Student: A tyrosine sits on a helix of our target, phosphotransferase system cellobiose-specific component IIB, with charged loops nearby. The binder is a nanobody, and numbering is sequential along each chain.

The target sequence: MVEKKNVLLVDAAGMSISLLAKKMDDYAEMNKLPYSVEGAADSVGLDKASKTEPRVILVAPQVRYLVNKYQKAYDNKIPVGLIDMVAYGMMDAGRVLKQVEALDK

The starting nanobody: QVQLVESGGGVVQPGRSLRLSCAASGFTLILFYMGWYRQAPGKQRELVAYIRSYDGTTRYADSVKGRFTISRDNSKNTMYLQMNSLKPEDTAVYYCARAVRRDSDWDYWGQGTQVTVSS

In silico complex, binder last:
Amino acid sequence: MVEKKNVLLVDAAGMSISLLAKKMDDYAEMNKLPYSVEGAADSVGLDKASKTEPRVILVAPQVRYLVNKYQKAYDNKIPVGLIDMVAYGMMDAGRVLKQVEALDK
Amino acid sequence: QVQLVESGGGVVQPGRSLRLSCAASGFTLILFYMGWYRQAPGKQRELVAYIRSYDGTTRYADSVKGRFTISRDNSKNTMYLQMNSLKPEDTAVYYCARAVRRDSDWDYWGQGTQVTVSS
């Protein structure tokens, strides 16, 4: 029985980031990667983080300034990164999951 | 600066009660696990209880189950330990601590508050 590691994606609004999160979730299932991915608008991002206890947080490139917000909230104890701009625009789940894997030590 | 300050310790007779407080500053409780540990003289530090501050899920060491209650007040950024039916074996320095996840190391500790249960 493999426990999933939670990943949180954050953007200014929730629709596009939730779609990417679903595609990543499906990709992880198909490829037997131990990740569960959820998306959230920043307005509820810390609340969502408290509920999911993410191992990695990724922020949409258009709101890169939020990286500091999430880093500070966790005293830099959780890796926070930026979603690759091309991968986000293309909804490239595999590439974004490679970013997650590189941050998940 | 992350800071944890315990208070409420003292000397009490067996069967009496004490309530410990852990005032937290420099972080938001809801994102973290909070716990109480104790260390008796000559013994290793042991977990007493922890609480997941988001939803209040709690866990207790068997030796205190039914007698101790951990709680928090998120509006005051403070955690509590209600200790009822105290026994001499509860004598220890009590520490509050913080962890980002249940499976991670506790990264901040208070200075401790002494609890002594004796006749």
């Amino acid at each position: 029985m493999v426990e999933k590691k939670n990943v949180l994606l954050v953007d200014a609004a929730g629709m596009s980031i939730s779609l990417l999160a679903k595609k990543m979730d499906d990709y992880a299932e198909m490829n037997k990667l131990p990740y569960s991915v959820e998306g959230a608008a920043d307005s509820v991002g810390l609340d969502k983080a408290s509920k999911t206890e993410p191992r990695v947080i990724l922020v949409a490139p258009q709101v890169r300034y939020l990286v500091n917000k999430y880093q500070k909230a966790y005293d830099n104890k959780i890796p926070v990164g930026l979603i690759d701009m091309v991968a986000y625009g293309m909804m490239d789940a595999g590439r974004v999951l490679k970013q997650v894997e590189a941050l998940d030590k | 600066q992350v800071q944890l300050v315990e208070s409420g310790g003292g000397v009490v007779q067996p069967g009496r009660s004490l309530r410990l407080s852990c005032a937290a500053s420099g972080f938001t409780l809801i994102l973290f696990y909070m716990g109480w540990y104790r260390q008796a003289p000559g013994k290793q530090r042991e977990l007493v209880a922890y609480i997941r501050s988001y939803d209040g899920t709690t866990r207790y060491a068997d030796s205190v189950k039914g007698r101790f209650t951990i709680s928090r007040d998120n509006s005051k950024n403070t955690m509590y330990l209600q200790m009822n039916s105290l026994k001499p074996e509860d004598t220890a320095v009590y520490y509050c601590a913080r962890a980002v996840r249940r499976d991670s190391d506790w990264d901040y500790w208070g200075q401790g508050t002494q609890v002594t249960v004796s006749s």

Tutor: Every structure and binding outcome we discuss is a computed prediction rather than a measurement.

Student: The nanobody's Leu31, in CDR1, rests against that tyrosine, Tyr74, and the target's Ser50 and Ala73. Its Arg98, in CDR3, forms a salt bridge with target Asp75. What do L31W and R98K do?

Tutor: The design ranks worse than the start, with no reliable placement on the target. Tryptophan may be too bulky, or lysine a poorer partner for Asp75.

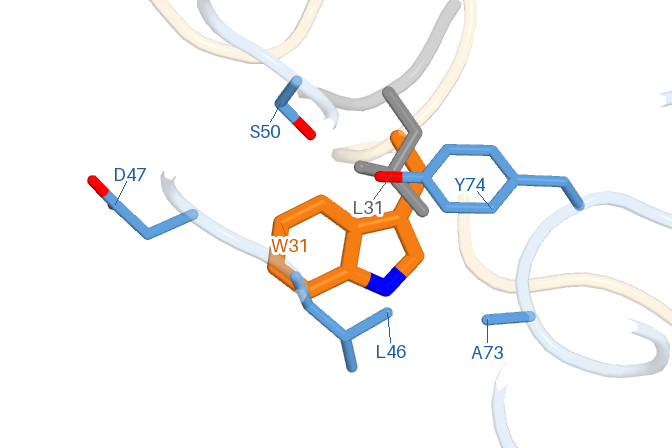
L31W near target Ser50, Ala73 and Tyr74, with the old side chain gray, the new orange and target residues blue. Throughout, dashed lines are the polar contacts of just the one model drawn; the description keeps to bonds found in a majority of the models.

Student: Binder Tyr33 hydrogen-bonds to target Glu53, while Arg52 in CDR2 pairs with that glutamate and bonds to target Lys51's backbone. What about L31K, Y33R and R52I?

Tutor: Far worse than the start. Its docking is uncertain, but charging a hydrophobic contact while replacing Glu53's partners could be costly.

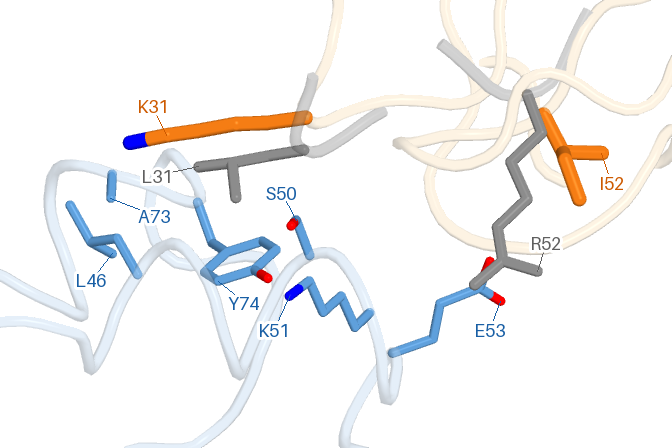
L31K and R52I, superimposed, near target Glu53 and Tyr74.

Student: And Y33R alone, replacing the ring against Glu53?

Tutor: It ranks worse than the start. Arginine beside glutamate sounds attractive, yet no dependable arrangement emerges to explain the result.

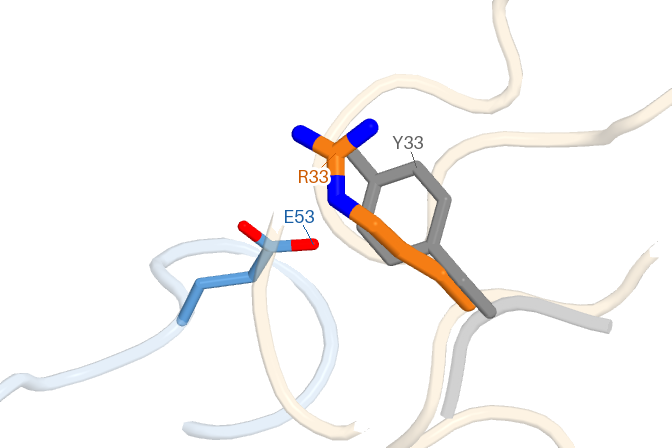
Y33R beside target Glu53.

Student: Binder Ile30 grazes target Ser50, Ser53 has no steady partner, and Tyr54 lies against target Ser50 and Lys51. How do I30N, S53N and Y54K fare?

Tutor: They rank better, and this design becomes the current lead. Asn30 still only grazes Ser50, but Asn53 hydrogen-bonds to it, and Lys54 lies along target Lys51, Thr52 and Glu53. Arg52 loses its backbone bond, and binder Val100 loses touch with target Ile78. Polar side chains may suit this helix end, though no single mutation can take the credit.

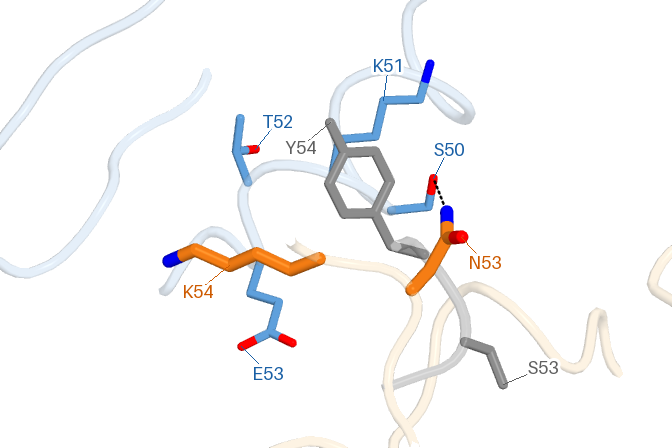
Y54K and S53N, superimposed, near target Ser50, Lys51 and Glu53.

Student: Suppose N30I and K54Y reverse the changes beside Ser50 and Lys51, with Y33R added at Glu53.

Tutor: That ranks far worse than the current lead and cannot be placed with confidence. Arg33 is already unfavorable alone, and the reversals may add to the cost.

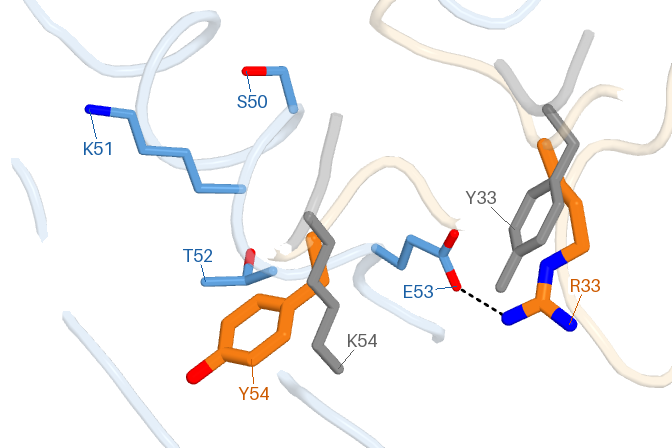
K54Y and Y33R near target Lys51, Thr52 and Glu53.

Student: What if N53A removes the amide that bonds to target Ser50?

Tutor: The ranking gets worse. Ala53 instead touches target Glu53 and makes a backbone hydrogen bond there, which apparently does not make up for the Ser50 bond.

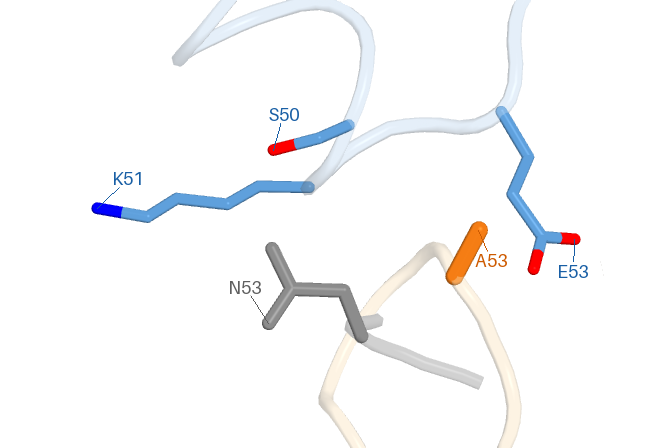
N53A near target Ser50, Lys51 and Glu53.

Student: Y33H puts a smaller ring where tyrosine bonds to Glu53. What happens?

Tutor: It ranks worse. His33 hardly reaches the glutamate, although Val100 regains target Ile78. The lost bond may matter in this design, or histidine itself may fit poorly.

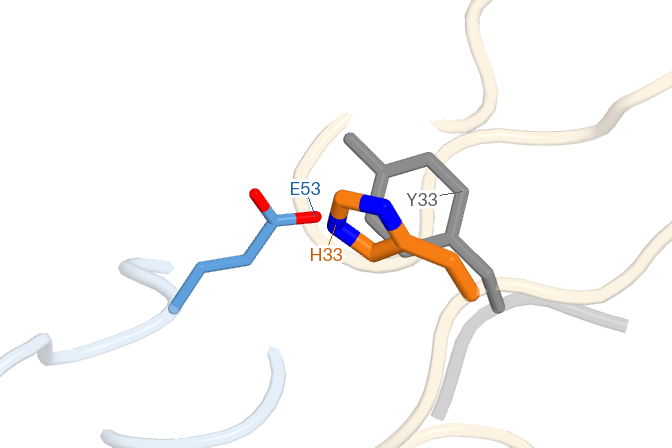
Y33H beside target Glu53.

Student: How about N30M and N53L, at the asparagines facing Ser50, with R98K at the Asp75 salt bridge?

Tutor: Together they rank far worse, leaving the binding geometry unresolved. Leucine's side chain cannot hydrogen-bond to Ser50, and lysine lacks arginine's broad charged tip, so either could contribute.

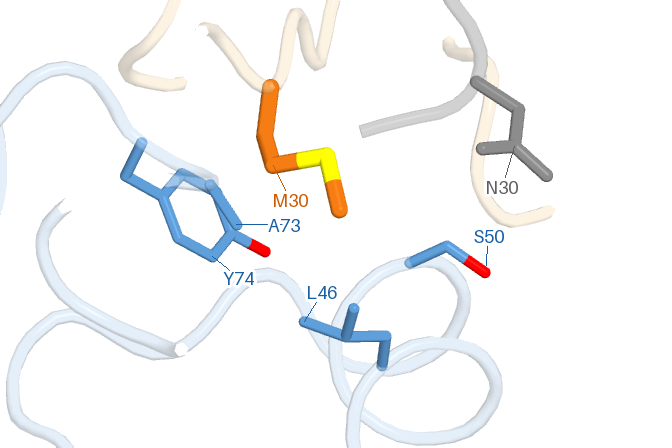
N30M, superimposed, near target Leu46, Ser50 and Tyr74.

Student: And changing only Asp75's partner, with R98P?

Tutor: Far worse, with no trustworthy model of the complex. Proline cannot form the salt bridge and may also distort the base of CDR3.

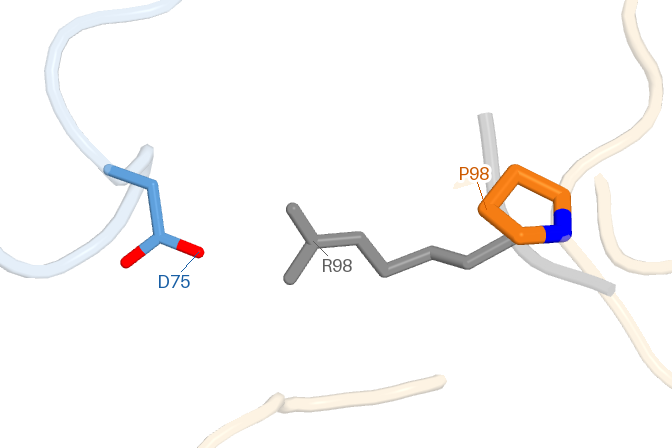
R98P, superimposed, beside target Asp75.

Student: Asn53 bonds to Ser50, Lys54 lines the stretch just after it, and Val100 touches target Tyr74 and Lys77. What comes of N53T, K54H and V100L?

Tutor: This design ranks worse. Thr53 has no steady contact, His54 shifts to Ser50 and Lys51, and Leu100 extends to Ile78. Arg52 recovers its backbone bond, but the lost CDR2 contacts probably outweigh the gains.

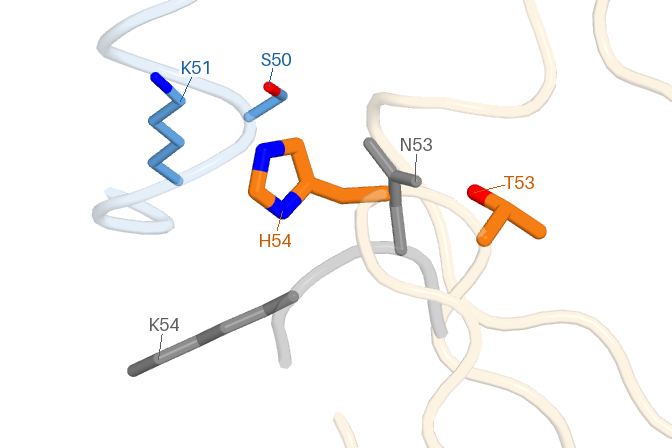
K54H and N53T, superimposed, near target Ser50 and Lys51.

Student: Take N30A, L31W and K54Q. Asn30 brushes Ser50, Lys54 reaches Glu53, and Leu31 nestles among target Leu46, Ser50, Ala73 and Tyr74.

Tutor: The combination ranks far worse and finds no convincing fit. Both designs with Trp31 fare poorly, suggesting limited room, although neither isolates it.

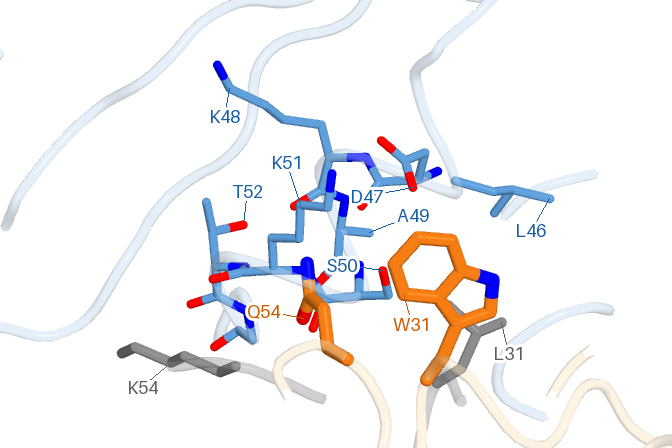
L31W and K54Q, superimposed, near target Leu46, Ser50 and Lys51.

Student: What does V100L do by itself, where valine meets Tyr74 and Lys77?

Tutor: It ranks better and joins the current lead. Leucine keeps those contacts and adds Ile78, so its longer hydrophobic side chain probably fills the patch more fully. Next door, binder Arg101 moves away from target Arg55's like charge, touches Glu53 and bonds to target Pro54's backbone. The earlier setback with Leu100 thus points to N53T, K54H or both.

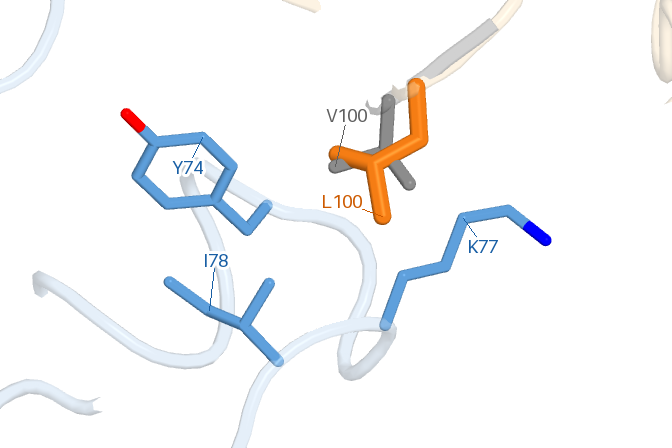
V100L near target Tyr74, Lys77 and Ile78.

Student: In this lead, Asn30 only skims Ser50, and Tyr33 now scarcely meets Glu53. What about N30R with Y33L?

Tutor: The pair ranks far better, and both mutations carry forward. Arg30 lies across target Leu46, Asp47 and Ser50, forming a salt bridge with Asp47, while Leu33 has no steady target contact. Binder Thr28 gains a backbone bond with Ala73, and framework Val2 meets Asp75, though Asn53 loses a bond to Ser50's backbone. The salt bridge is a plausible cause, but Leu33 might help indirectly. Evidently, position 33 need not bond to Glu53.

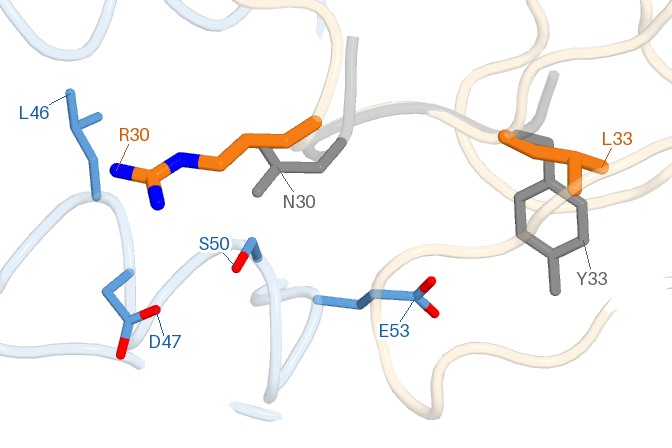
N30R and Y33L near target Leu46, Asp47, Ser50 and Glu53.

Student: Binder Phe32 and Leu100 both press against Tyr74 and Lys77. Arg101 bonds to the target backbone at Glu53 and Pro54, and is near Arg55 again. How do F32D, L100D and R101Y compare?

Tutor: They rank far worse than the current lead, without a credible docking. Burying carboxylates against Tyr74 is probably costly, even with Lys77 nearby, and tyrosine may not reproduce arginine's bonds.

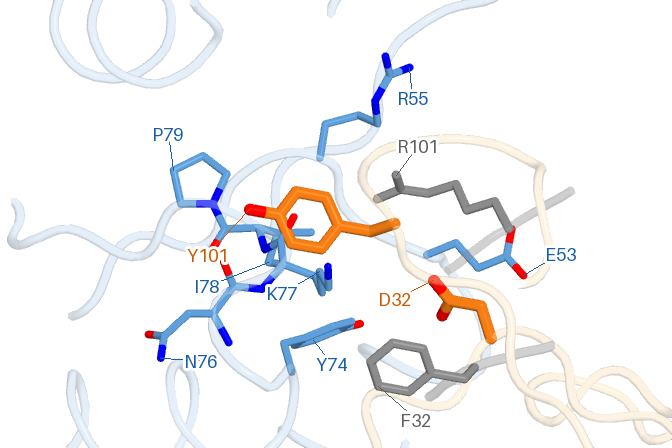
R101Y and F32D, superimposed, near target Arg55, Tyr74 and Lys77.

Student: Arg52 now just brushes Glu53, while Lys54 touches Lys51 and Glu53 and shares a backbone bond with Ser50. What follows from R52N and K54A?

Tutor: A far worse ranking, and no clear placement. Both mutations remove positive charge near Glu53, which may matter even without a direct salt bridge.

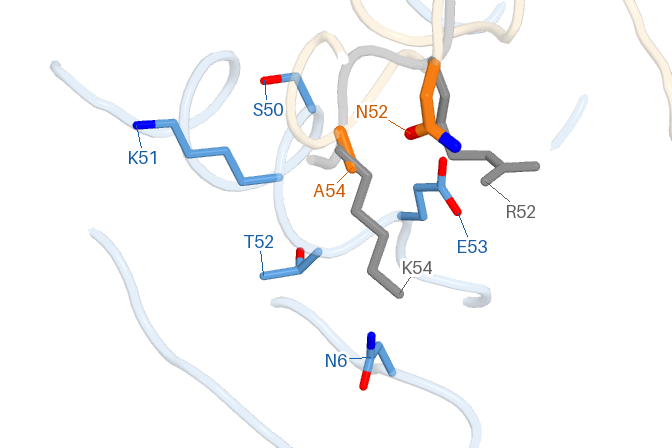
K54A and R52N, superimposed, near target Ser50, Lys51 and Glu53.

Student: And K54Y alone, at that same lysine beside Lys51 and Glu53?

Tutor: It too ranks far worse. Tyr54 contacts Lys51, Thr52 and Glu53, but the backbone bond to Ser50 disappears, as do the Val2 and Thr28 contacts. There are gains, including an Arg30 bond to Ser50 and a salt bridge from binder Asp103 to target Arg55. Perhaps the bulky, uncharged ring shifts the nanobody into a poorer overall fit.

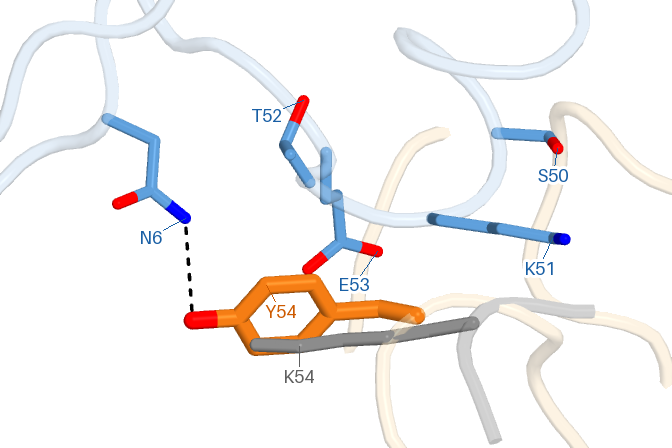
K54Y near target Ser50, Lys51, Thr52 and Glu53.

Student: Binder Asp107 forms a salt bridge with target Lys77. What if D107S accompanies R52Y, beside Glu53, and N53S, at the Ser50 bond?

Tutor: That design ranks far worse, and its orientation is uncertain. Losing the salt bridge and shortening Ser50's partner are both plausible causes, but neither can be separated from R52Y.

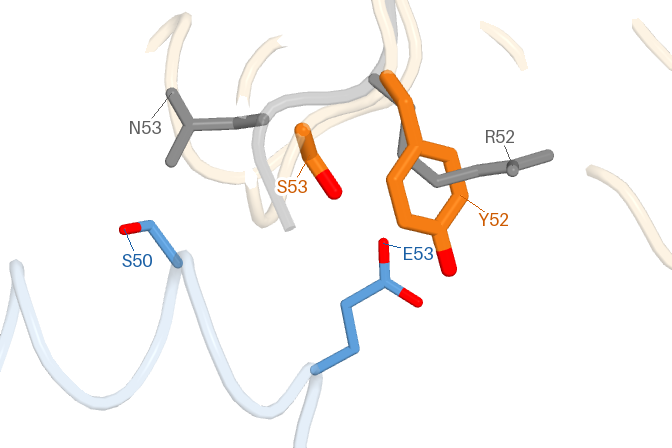
R52Y and N53S, superimposed, near target Ser50 and Glu53.

Student: Which design is best overall?

Tutor: The one carrying I30R, Y33L, S53N, Y54K and V100L relative to the start. It ranks far better than the starting nanobody, and its interface is predicted with confidence.

Its sequence: QVQLVESGGGVVQPGRSLRLSCAASGFTLRLFLMGWYRQAPGKQRELVAYIRNKDGTTRYADSVKGRFTISRDNSKNTMYLQMNSLKPEDTAVYYCARALRRDSDWDYWGQGTQVTVSS

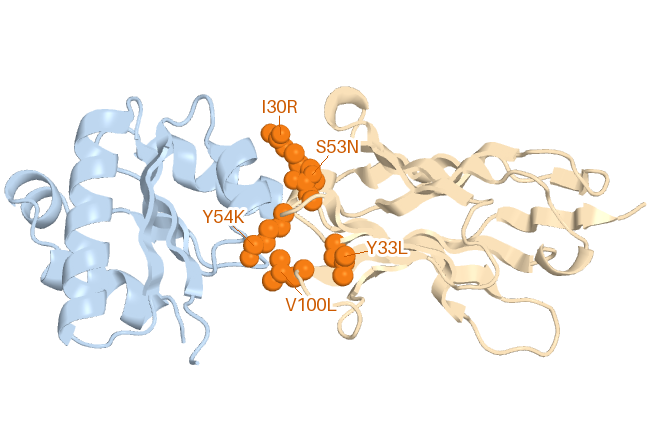
The whole final complex, with the target pale blue, the binder pale orange and side chains that differ from the start as orange spheres.

Student: So what does this target want from a binder?

Tutor: The predictions favor a hydrophobic center around target Tyr74, supplied by binder Leu31, Phe32 and Leu100. At position 100, leucine is preferred to valine, probably for its reach toward Ile78.

Around that center they favor complementary charges: binder Arg30 for target Asp47, Arg98 for Asp75, and Asp107 for Lys77. In CDR2, they favor asparagine at 53 to hydrogen-bond with target Ser50, and lysine at 54 alongside target Lys51 and Glu53. Binder Arg101 adds bonds to the target's loop backbone. Single mutations support the choices at 53, 54, 98 and 100, while the others rest on modelled contacts and combined changes.

The predictions disfavor arginine or histidine at binder position 33, where leucine is accepted without steady target contact, as well as alanine at 53, tyrosine at 54 and proline at 98. Less certainly, they argue against tryptophan at 31, replacing Arg52, or putting charges into the hydrophobic center.